# Mutating a minibinder against a HutD-family protein

The target was a HutD-family protein from Rhodanobacteraceae, possibly a single domain of it: MSAGPIPVDAWPGGPATSAGEALHPLFGTVTGEPPQGTDDWHWQLALHTLAAGAELPTGPAEPGQITPLDAPLQLHQHDGHSRALLRLQVARGPFTGRALAAEATRVVSLRIREGVAAELIARPLQGPMLLPTGARWMAWLLAGRAEVQWGDTRWPLPVDRPMWLPDDNARRLRIDGGGEVLLLKIDARGVDPLTLDTLG

The starting design was a minibinder of 79 residues: GYYEYEYDKDMSLGPFAFMFLDYLIEAEGIDENDILYIAARKTDDGVYFIVSFKDNGDYKQRLYYFDFEKRRFELLAEQ

This is the structural model for those sequences.
Amino acid sequence: MSAGPIPVDAWPGGPATSAGEALHPLFGTVTGEPPQGTDDWHWQLALHTLAAGAELPTGPAEPGQITPLDAPLQLHQHDGHSRALLRLQVARGPFTGRALAAEATRVVSLRIREGVAAELIARPLQGPMLLPTGARWMAWLLAGRAEVQWGDTRWPLPVDRPMWLPDDNARRLRIDGGGEVLLLKIDARGVDPLTLDTLG
Amino acid sequence: GYYEYEYDKDMSLGPFAFMFLDYLIEAEGIDENDILYIAARKTDDGVYFIVSFKDNGDYKQRLYYFDFEKRRFELLAEQ
Repeated sequence: MSAGPIPVDAWPGGPATSAGEALHPLFGTVTGEPPQGTDDWHWQLALHTLAAGAELPTGPAEPGQITPLDAPLQLHQHDGHSRALLRLQVARGPFTGRALAAEATRVVSLRIREGVAAELIARPLQGPMLLPTGARWMAWLLAGRAEVQWGDTRWPLPVDRPMWLPDDNARRLRIDGGGEVLLLKIDARGVDPLTLDTLG
Repeated sequence: GYYEYEYDKDMSLGPFAFMFLDYLIEAEGIDENDILYIAARKTDDGVYFIVSFKDNGDYKQRLYYFDFEKRRFELLAEQ
């Protein structure tokens, strides 16, 4: 029997942030265990609060995914191309350029190391979403009202509080309700599924 | 291919989403591990489905419709 959703907390031993930050940078592994060293993380999720005119700080070579939560970003490629990334649209790396906030906005970023499969998902929630098995899930209900469902069991999601969803690969999770949701999907490393079965 | 499905019009959207998932795996050959999510919205005449998935490293979305009268899944759009 799976326990219900668990609030996202700072990782033990992770960097402390100043009071008033909405979300600490999170580091993790494919198993969901906290990293054991400075080079032991596989993914990093962060919330950036950008003032008007600020640029999103990005690592130069790492694949990444970003989505603005408020005002759009302007994405400038190093080849001169430019496009708008609208609220809750996800841009997926690798990034070769810069992201500029013309107006103040919060931005969620996901950094992943080579060989790691994780996806940032942001969208309106209008009725049920079915989440596939084989992954670990974080859900952040940005607005509205929703619940997580597993079989006949239901757990409400608090608004504006990131939650780890139940980690039971035996059944698929559903999120049902209305509003706006941001999800983090963390797959096993991008290895052959047969290899994963033999580790079992 | 297209499949005819047994269904109850009064089914909640959860079972429709599972039925669609089976269709994606069996008829479309999409690996569940490549699926990001499935979303469903019921109408009087059928159910709309969105699937978000990876195809050889590309992120794609498809819109399908299950017409209660035709009893088949039909691809309406692909991004």

The site combined strands and loops of the target. Its strands offered nonpolar side chains, including I121, P128, M129 and L130, along with the acidic E119 and the basic R123, R174 and K185. Its loops added P132, T133, R92, R172 and R189. The binder met this surface with its first helix, a loop and three strands.

Every structure and outcome here came from a model's prediction, with nothing measured at the bench. Each trial made one mutation in the working design, the best sequence up to that point, and was judged against it.

## Trial 1: F to W at position 18

In the binder's first helix, F18 rested against the target's L130 and R172. Replacing it with the larger tryptophan gave a design that ranked far worse, and the starting sequence remained the working design.

W18 still touched L130 but no longer reached R172. The binder's L21 also lost L130, and its E32 lost both its contact with the target's P132 and its hydrogen bond to the T133 backbone. The double ring was probably too bulky here and disturbed the neighboring loop.

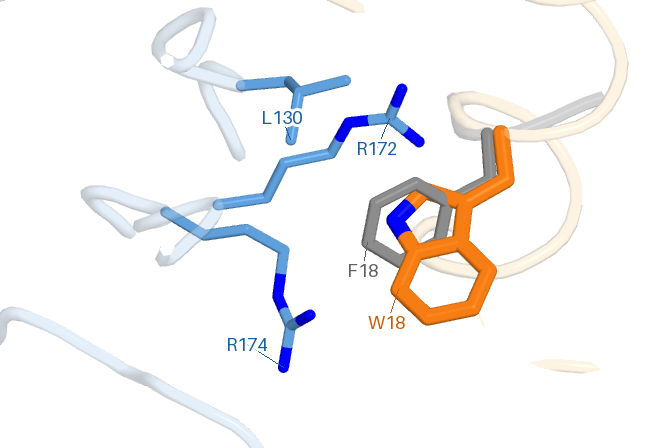
F to W at position 18 beside the target's L130, R172 and R174, with the old side chain in gray, the new one in orange and target residues in blue. These views use one predicted model apiece and draw its polar contacts as dashes; the text goes by what most predictions agree on, which may be fewer bonds.

## Trial 2: L to M at position 36

L36, on the binder's first strand, lay against the target's E119 and I121. With methionine in its place, predicted affinity decreased, so leucine stayed.

M36 touched the same two residues, but the binder's K54 no longer packed against E119. A longer, more flexible chain may have fitted this spot less snugly than branched leucine and unsettled the lysine.

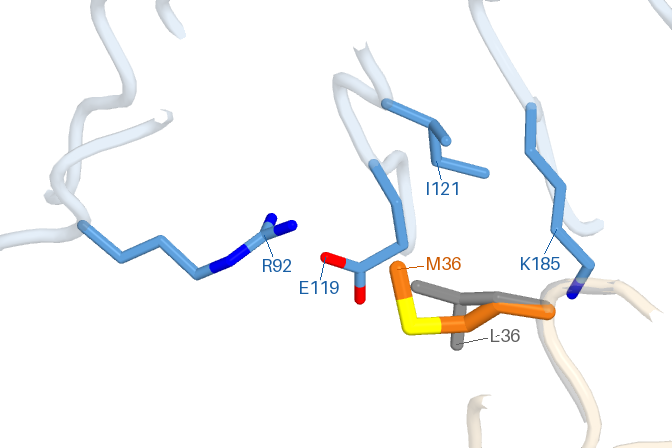
L to M at position 36, with the target's R92, E119, I121 and K185.

## Trial 3: A to N at position 40

Further along that strand, A40 made a backbone-to-backbone hydrogen bond with the target's P128. The asparagine variant ranked better and became the working design.

N40 only grazed P128, the backbone bond was no longer seen, and the binder's L21 lost its contact with the target's L130. These contacts did not explain the gain, although they suggested that the bond to P128 was dispensable.

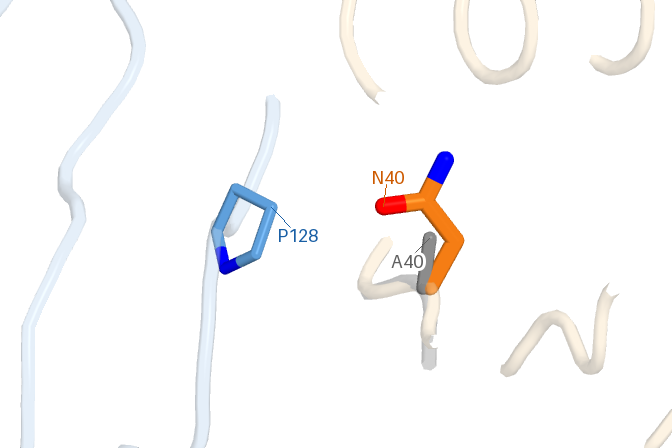
A to N at position 40, next to the target's P128.

## Trial 4: A to Q at position 17

The small helix residue A17 sat against the target's L130. Glutamine there was expected to reduce affinity, and the mutation was dropped.

Q17 kept the L130 contact and added hydrogen bonds to the target's R174 and the backbone of P128. The binder's G14 also gained a backbone hydrogen bond to R174, while F18 left L130 and R172 for R174. The longer side chain seemed to have shifted the helix into a less favorable position. Extra hydrogen bonds need not help, since polar groups must give up their bonds to water to form them.

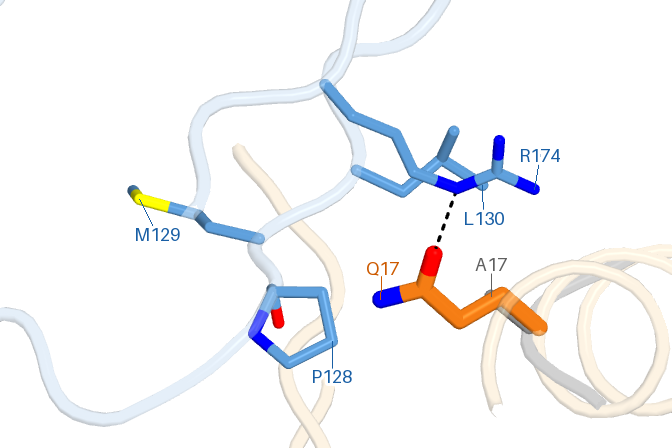
A to Q at position 17, with the target's P128, M129, L130 and R174.

## Trial 5: I to F at position 35

I35, in the binder loop leading into the first strand, leaned on the target's P132. The change to phenylalanine was far inferior by the score and was discarded.

The model could not place this variant on the target with confidence, so there were no reliable new contacts to examine. Aromatic rings often stack well on proline, but this space may have been too tight for one.

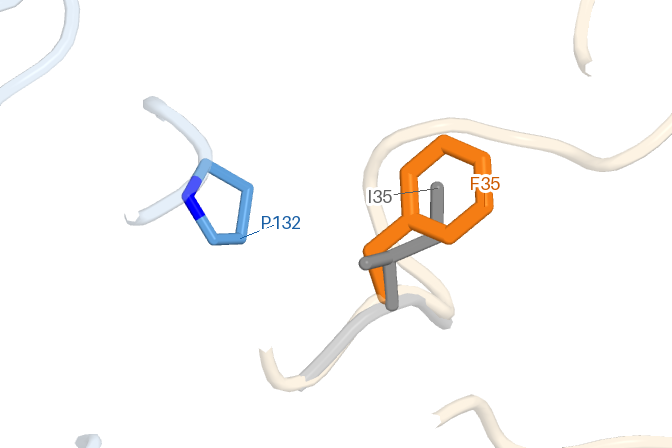
I to F at position 35, beside the target's P132.

## Trial 6: I to L at position 35

The same isoleucine, with its contact to the target's P132, was next changed to leucine. The design ranked about the same, and the working design kept I35.

L35 held on to P132 and made a backbone hydrogen bond to the target's K185, as I35 had in the starting design. Taken with the phenylalanine result, this suggested that the position suited a medium-sized aliphatic side chain, wherever its branch fell.

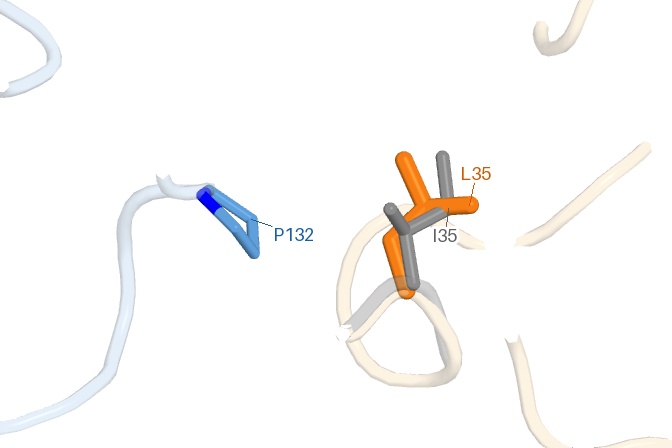
I to L at position 35, beside the target's P132.

## Trial 7: I to H at position 38

I38, on the binder's first strand, engaged the target's L130 through both a backbone-to-backbone hydrogen bond and nonpolar packing. Histidine at this position made predicted affinity fall sharply, and isoleucine was retained.

No dependable bound structure emerged. Histidine could in principle make the same backbone bond, so the side chain was the likelier cause. Its polar ring is a poor partner for leucine, and it lacks the branching near the backbone that makes isoleucine a good strand former.

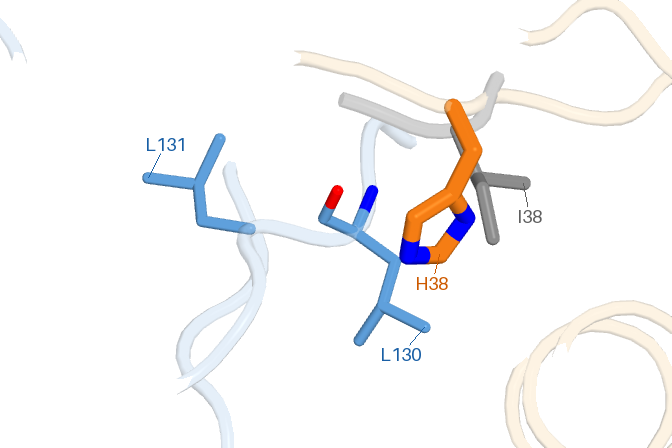
I to H at position 38, laid onto the earlier design's pose, with the target's L130 and L131.

## Trial 8: K to Y at position 54

From the binder's second strand, K54 lay against the target's E119 and formed a salt bridge with it. The tyrosine variant ranked far worse and was not carried forward.

Its position on the target was too uncertain to interpret. Tyrosine can donate a hydrogen bond to glutamate, but it has no positive charge and little of lysine's flexibility. Loss of the charge pair was a plausible cause, perhaps compounded by the ring's bulk.

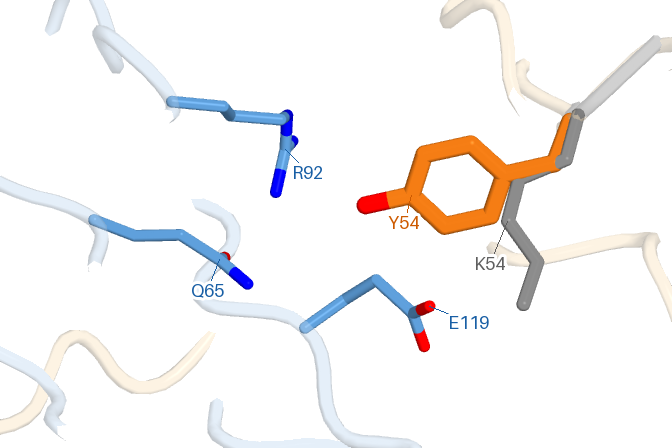
K to Y at position 54, overlaid on the earlier design's pose, with the target's Q65, R92 and E119.

## Trial 9: Y to E at position 59

Y59, on the binder's third strand, packed against the target's R92 and E119 and was hydrogen-bonded to E119. Mutating it to glutamate was expected to reduce affinity greatly, so the working design was unchanged.

The prediction did not settle on a trustworthy complex. Although glutamate might have paired with R92, it removed the ring and its hydrogen-bond donor and put a negative charge near E119. Repulsion and lost packing could both have contributed.

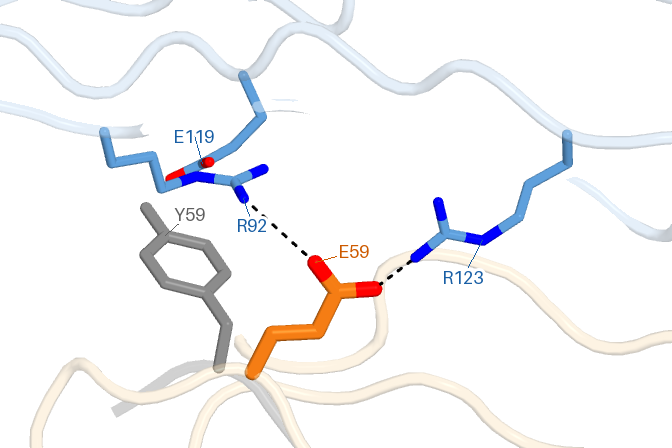
Y to E at position 59, with the target's R92, E119 and R123.

## Trial 10: F to L at position 18

The binder's F18, still in contact with the target's L130 and R172, was changed to leucine. Predicted affinity increased, and L18 joined N40 in the working design.

L18 made only glancing contact with those two target residues, so added packing did not account for the gain. Tryptophan had done far worse than phenylalanine and leucine did better, a trend that followed size. A smaller side chain may have let the helix and nearby loop settle more comfortably.

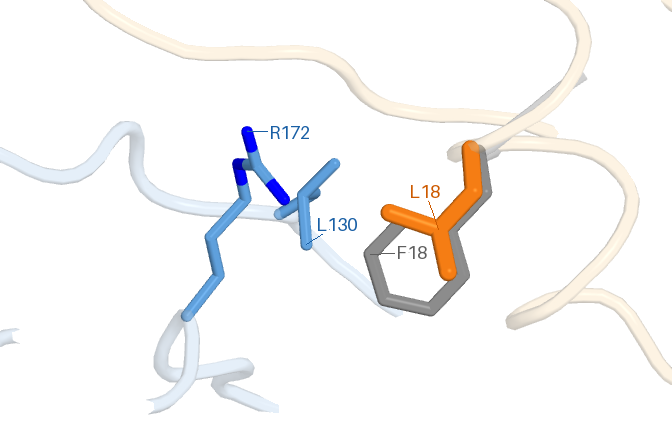
F to L at position 18, with the target's L130 and R172.

## Trial 11: Y to F at position 48

Y48, on the binder's second strand, had no consistent contact with the target. Changing it to phenylalanine left the ranking essentially level, and tyrosine was kept.

F48 likewise stayed clear of the target. The mutation removed only a hydroxyl group, which apparently mattered little to the interface.

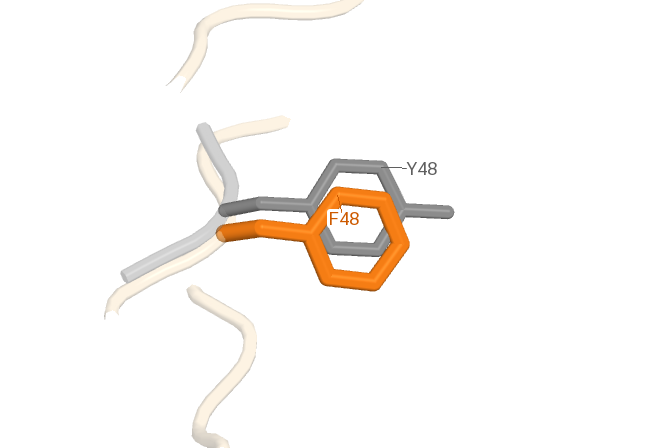
Y to F at position 48, with no target residue close enough to be drawn.

## Trial 12: L to Y at position 36

At this stage the binder's L36 had one steady partner, the target's I121. Tyrosine in its place proved far inferior by the score and was set aside.

The model found no convincing way to seat the variant. A large ring with a polar tip may have crowded the space beside I121. Since methionine had also ranked lower, leucine's compact, branched shape seemed to matter as well as its nonpolar character.

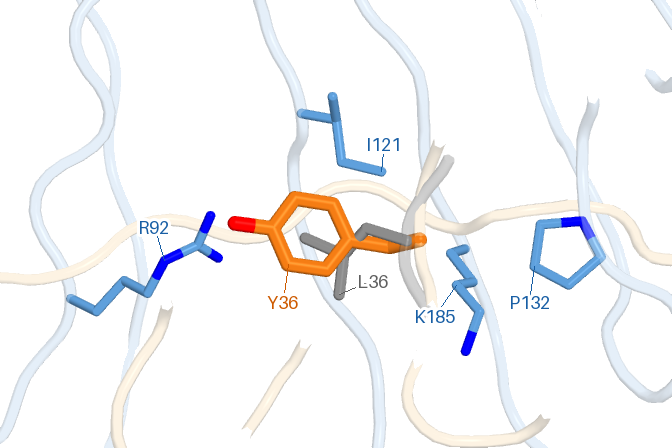
L to Y at position 36, placed on the earlier design's pose, with the target's R92, I121, P132 and K185.

## Trial 13: L to M at position 13

L13, in the binder's first helix, was in contact with the target's P128. The design with methionine ranked worse, and L13 remained.

M13 still touched P128, so the contacts offered no clear explanation. One possibility was that the more flexible chain paid a higher price for being held against the proline ring.

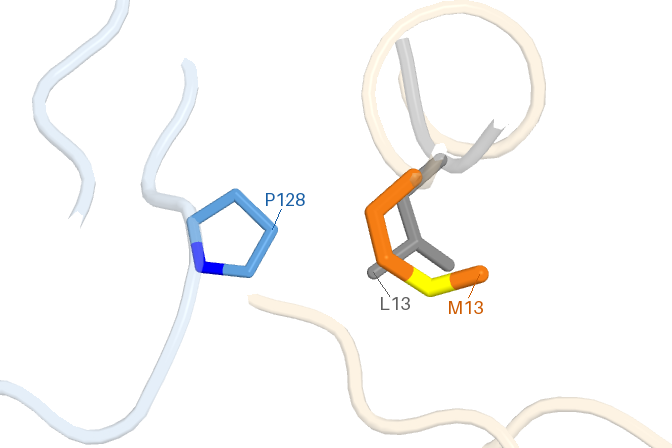
L to M at position 13, next to the target's P128.

## Trial 14: K to H at position 54

The binder's K54, which packed against the target's E119 and made a salt bridge to it, was replaced by histidine. Predicted affinity decreased steeply, and lysine stayed in the working design.

H54 made a hydrogen bond to E119 in place of the salt bridge. The binder's Y59 lost both its hydrogen bond and its packing with E119, while I35 regained a backbone hydrogen bond to the target's K185. Histidine is shorter than lysine and mostly uncharged at neutral pH. Together with the tyrosine result, this pointed to a need for a long, positive side chain, which may also have held E119 in place for Y59.

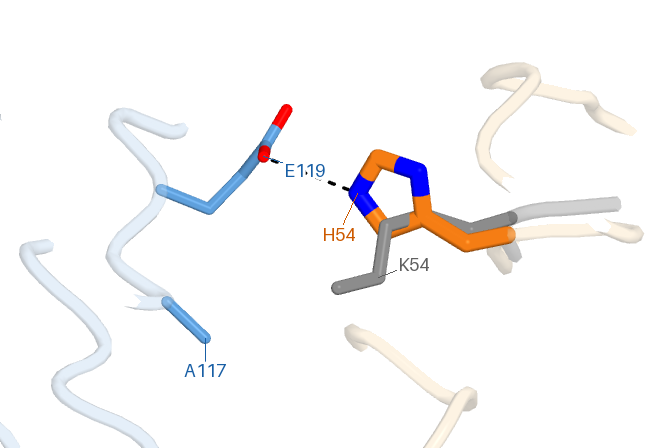
K to H at position 54, with the target's A117 and E119.

## Trial 15: E to R at position 32

The binder's loop residue E32 touched the target's P132, hydrogen-bonded to the T133 backbone and formed a salt bridge with R172. Arginine there ranked far worse and was not adopted.

No bound arrangement was predicted with confidence. Reversing the charge probably turned attraction to R172 into repulsion, and arginine's side chain could not accept a hydrogen bond from the backbone as glutamate's can.

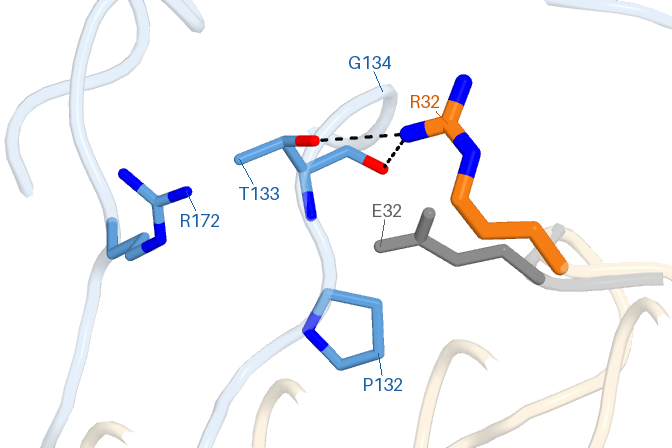
E to R at position 32, with the target's P132, T133, G134 and R172.

## The resulting design

The best design overall carried two mutations, A to N at position 40 and F to L at position 18. It ranked far better than the starting design, and its interface was predicted with confidence.

Its sequence was: GYYEYEYDKDMSLGPFALMFLDYLIEAEGIDENDILYIANRKTDDGVYFIVSFKDNGDYKQRLYYFDFEKRRFELLAEQ

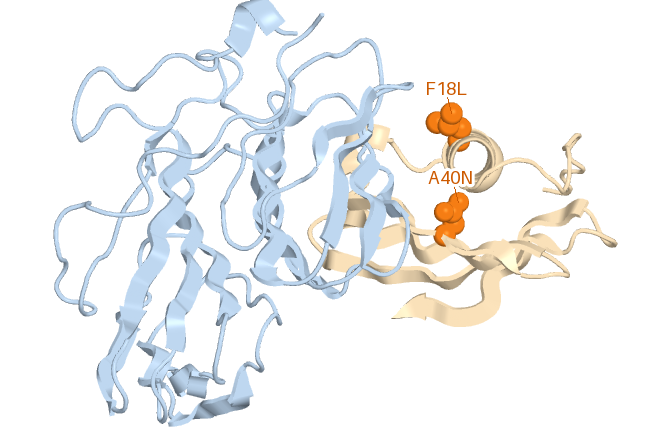
The whole final complex, with the target in pale blue, the binder in pale orange and the side chains that differ from the start as orange spheres.

## What the predictions favored at this site

The predictions favored complementary charges at two places: the binder's E32 facing the target's R172 and T133 backbone, and the binder's K54 facing E119, with Y59 adding a ring and a hydrogen bond beside it. Every replacement tried at these three positions ranked far worse.

They also favored aliphatic side chains on the target's nonpolar patches: isoleucine or leucine at binder position 35 against P132, leucine at 36 against I121, and isoleucine at 38 against L130, where the backbones also paired. The binder's Y37 contacted the target's I121, R123 and M129, and its N33 contacted K185 and R189, but neither was mutated, so their importance went untested.

In the binder's helix, the preferred residues were leucine at 13 against the target's P128, alanine at 17 against L130, and leucine at 18. Asparagine was preferred to alanine at strand position 40, for reasons that stayed unclear. The changes to avoid, by these predictions, were bulky rings at 18, 35 and 36, a polar ring at 38, glutamine at 17, methionine for leucine at 13 or 36, and any loss of the pairings with the target's E119 and R172.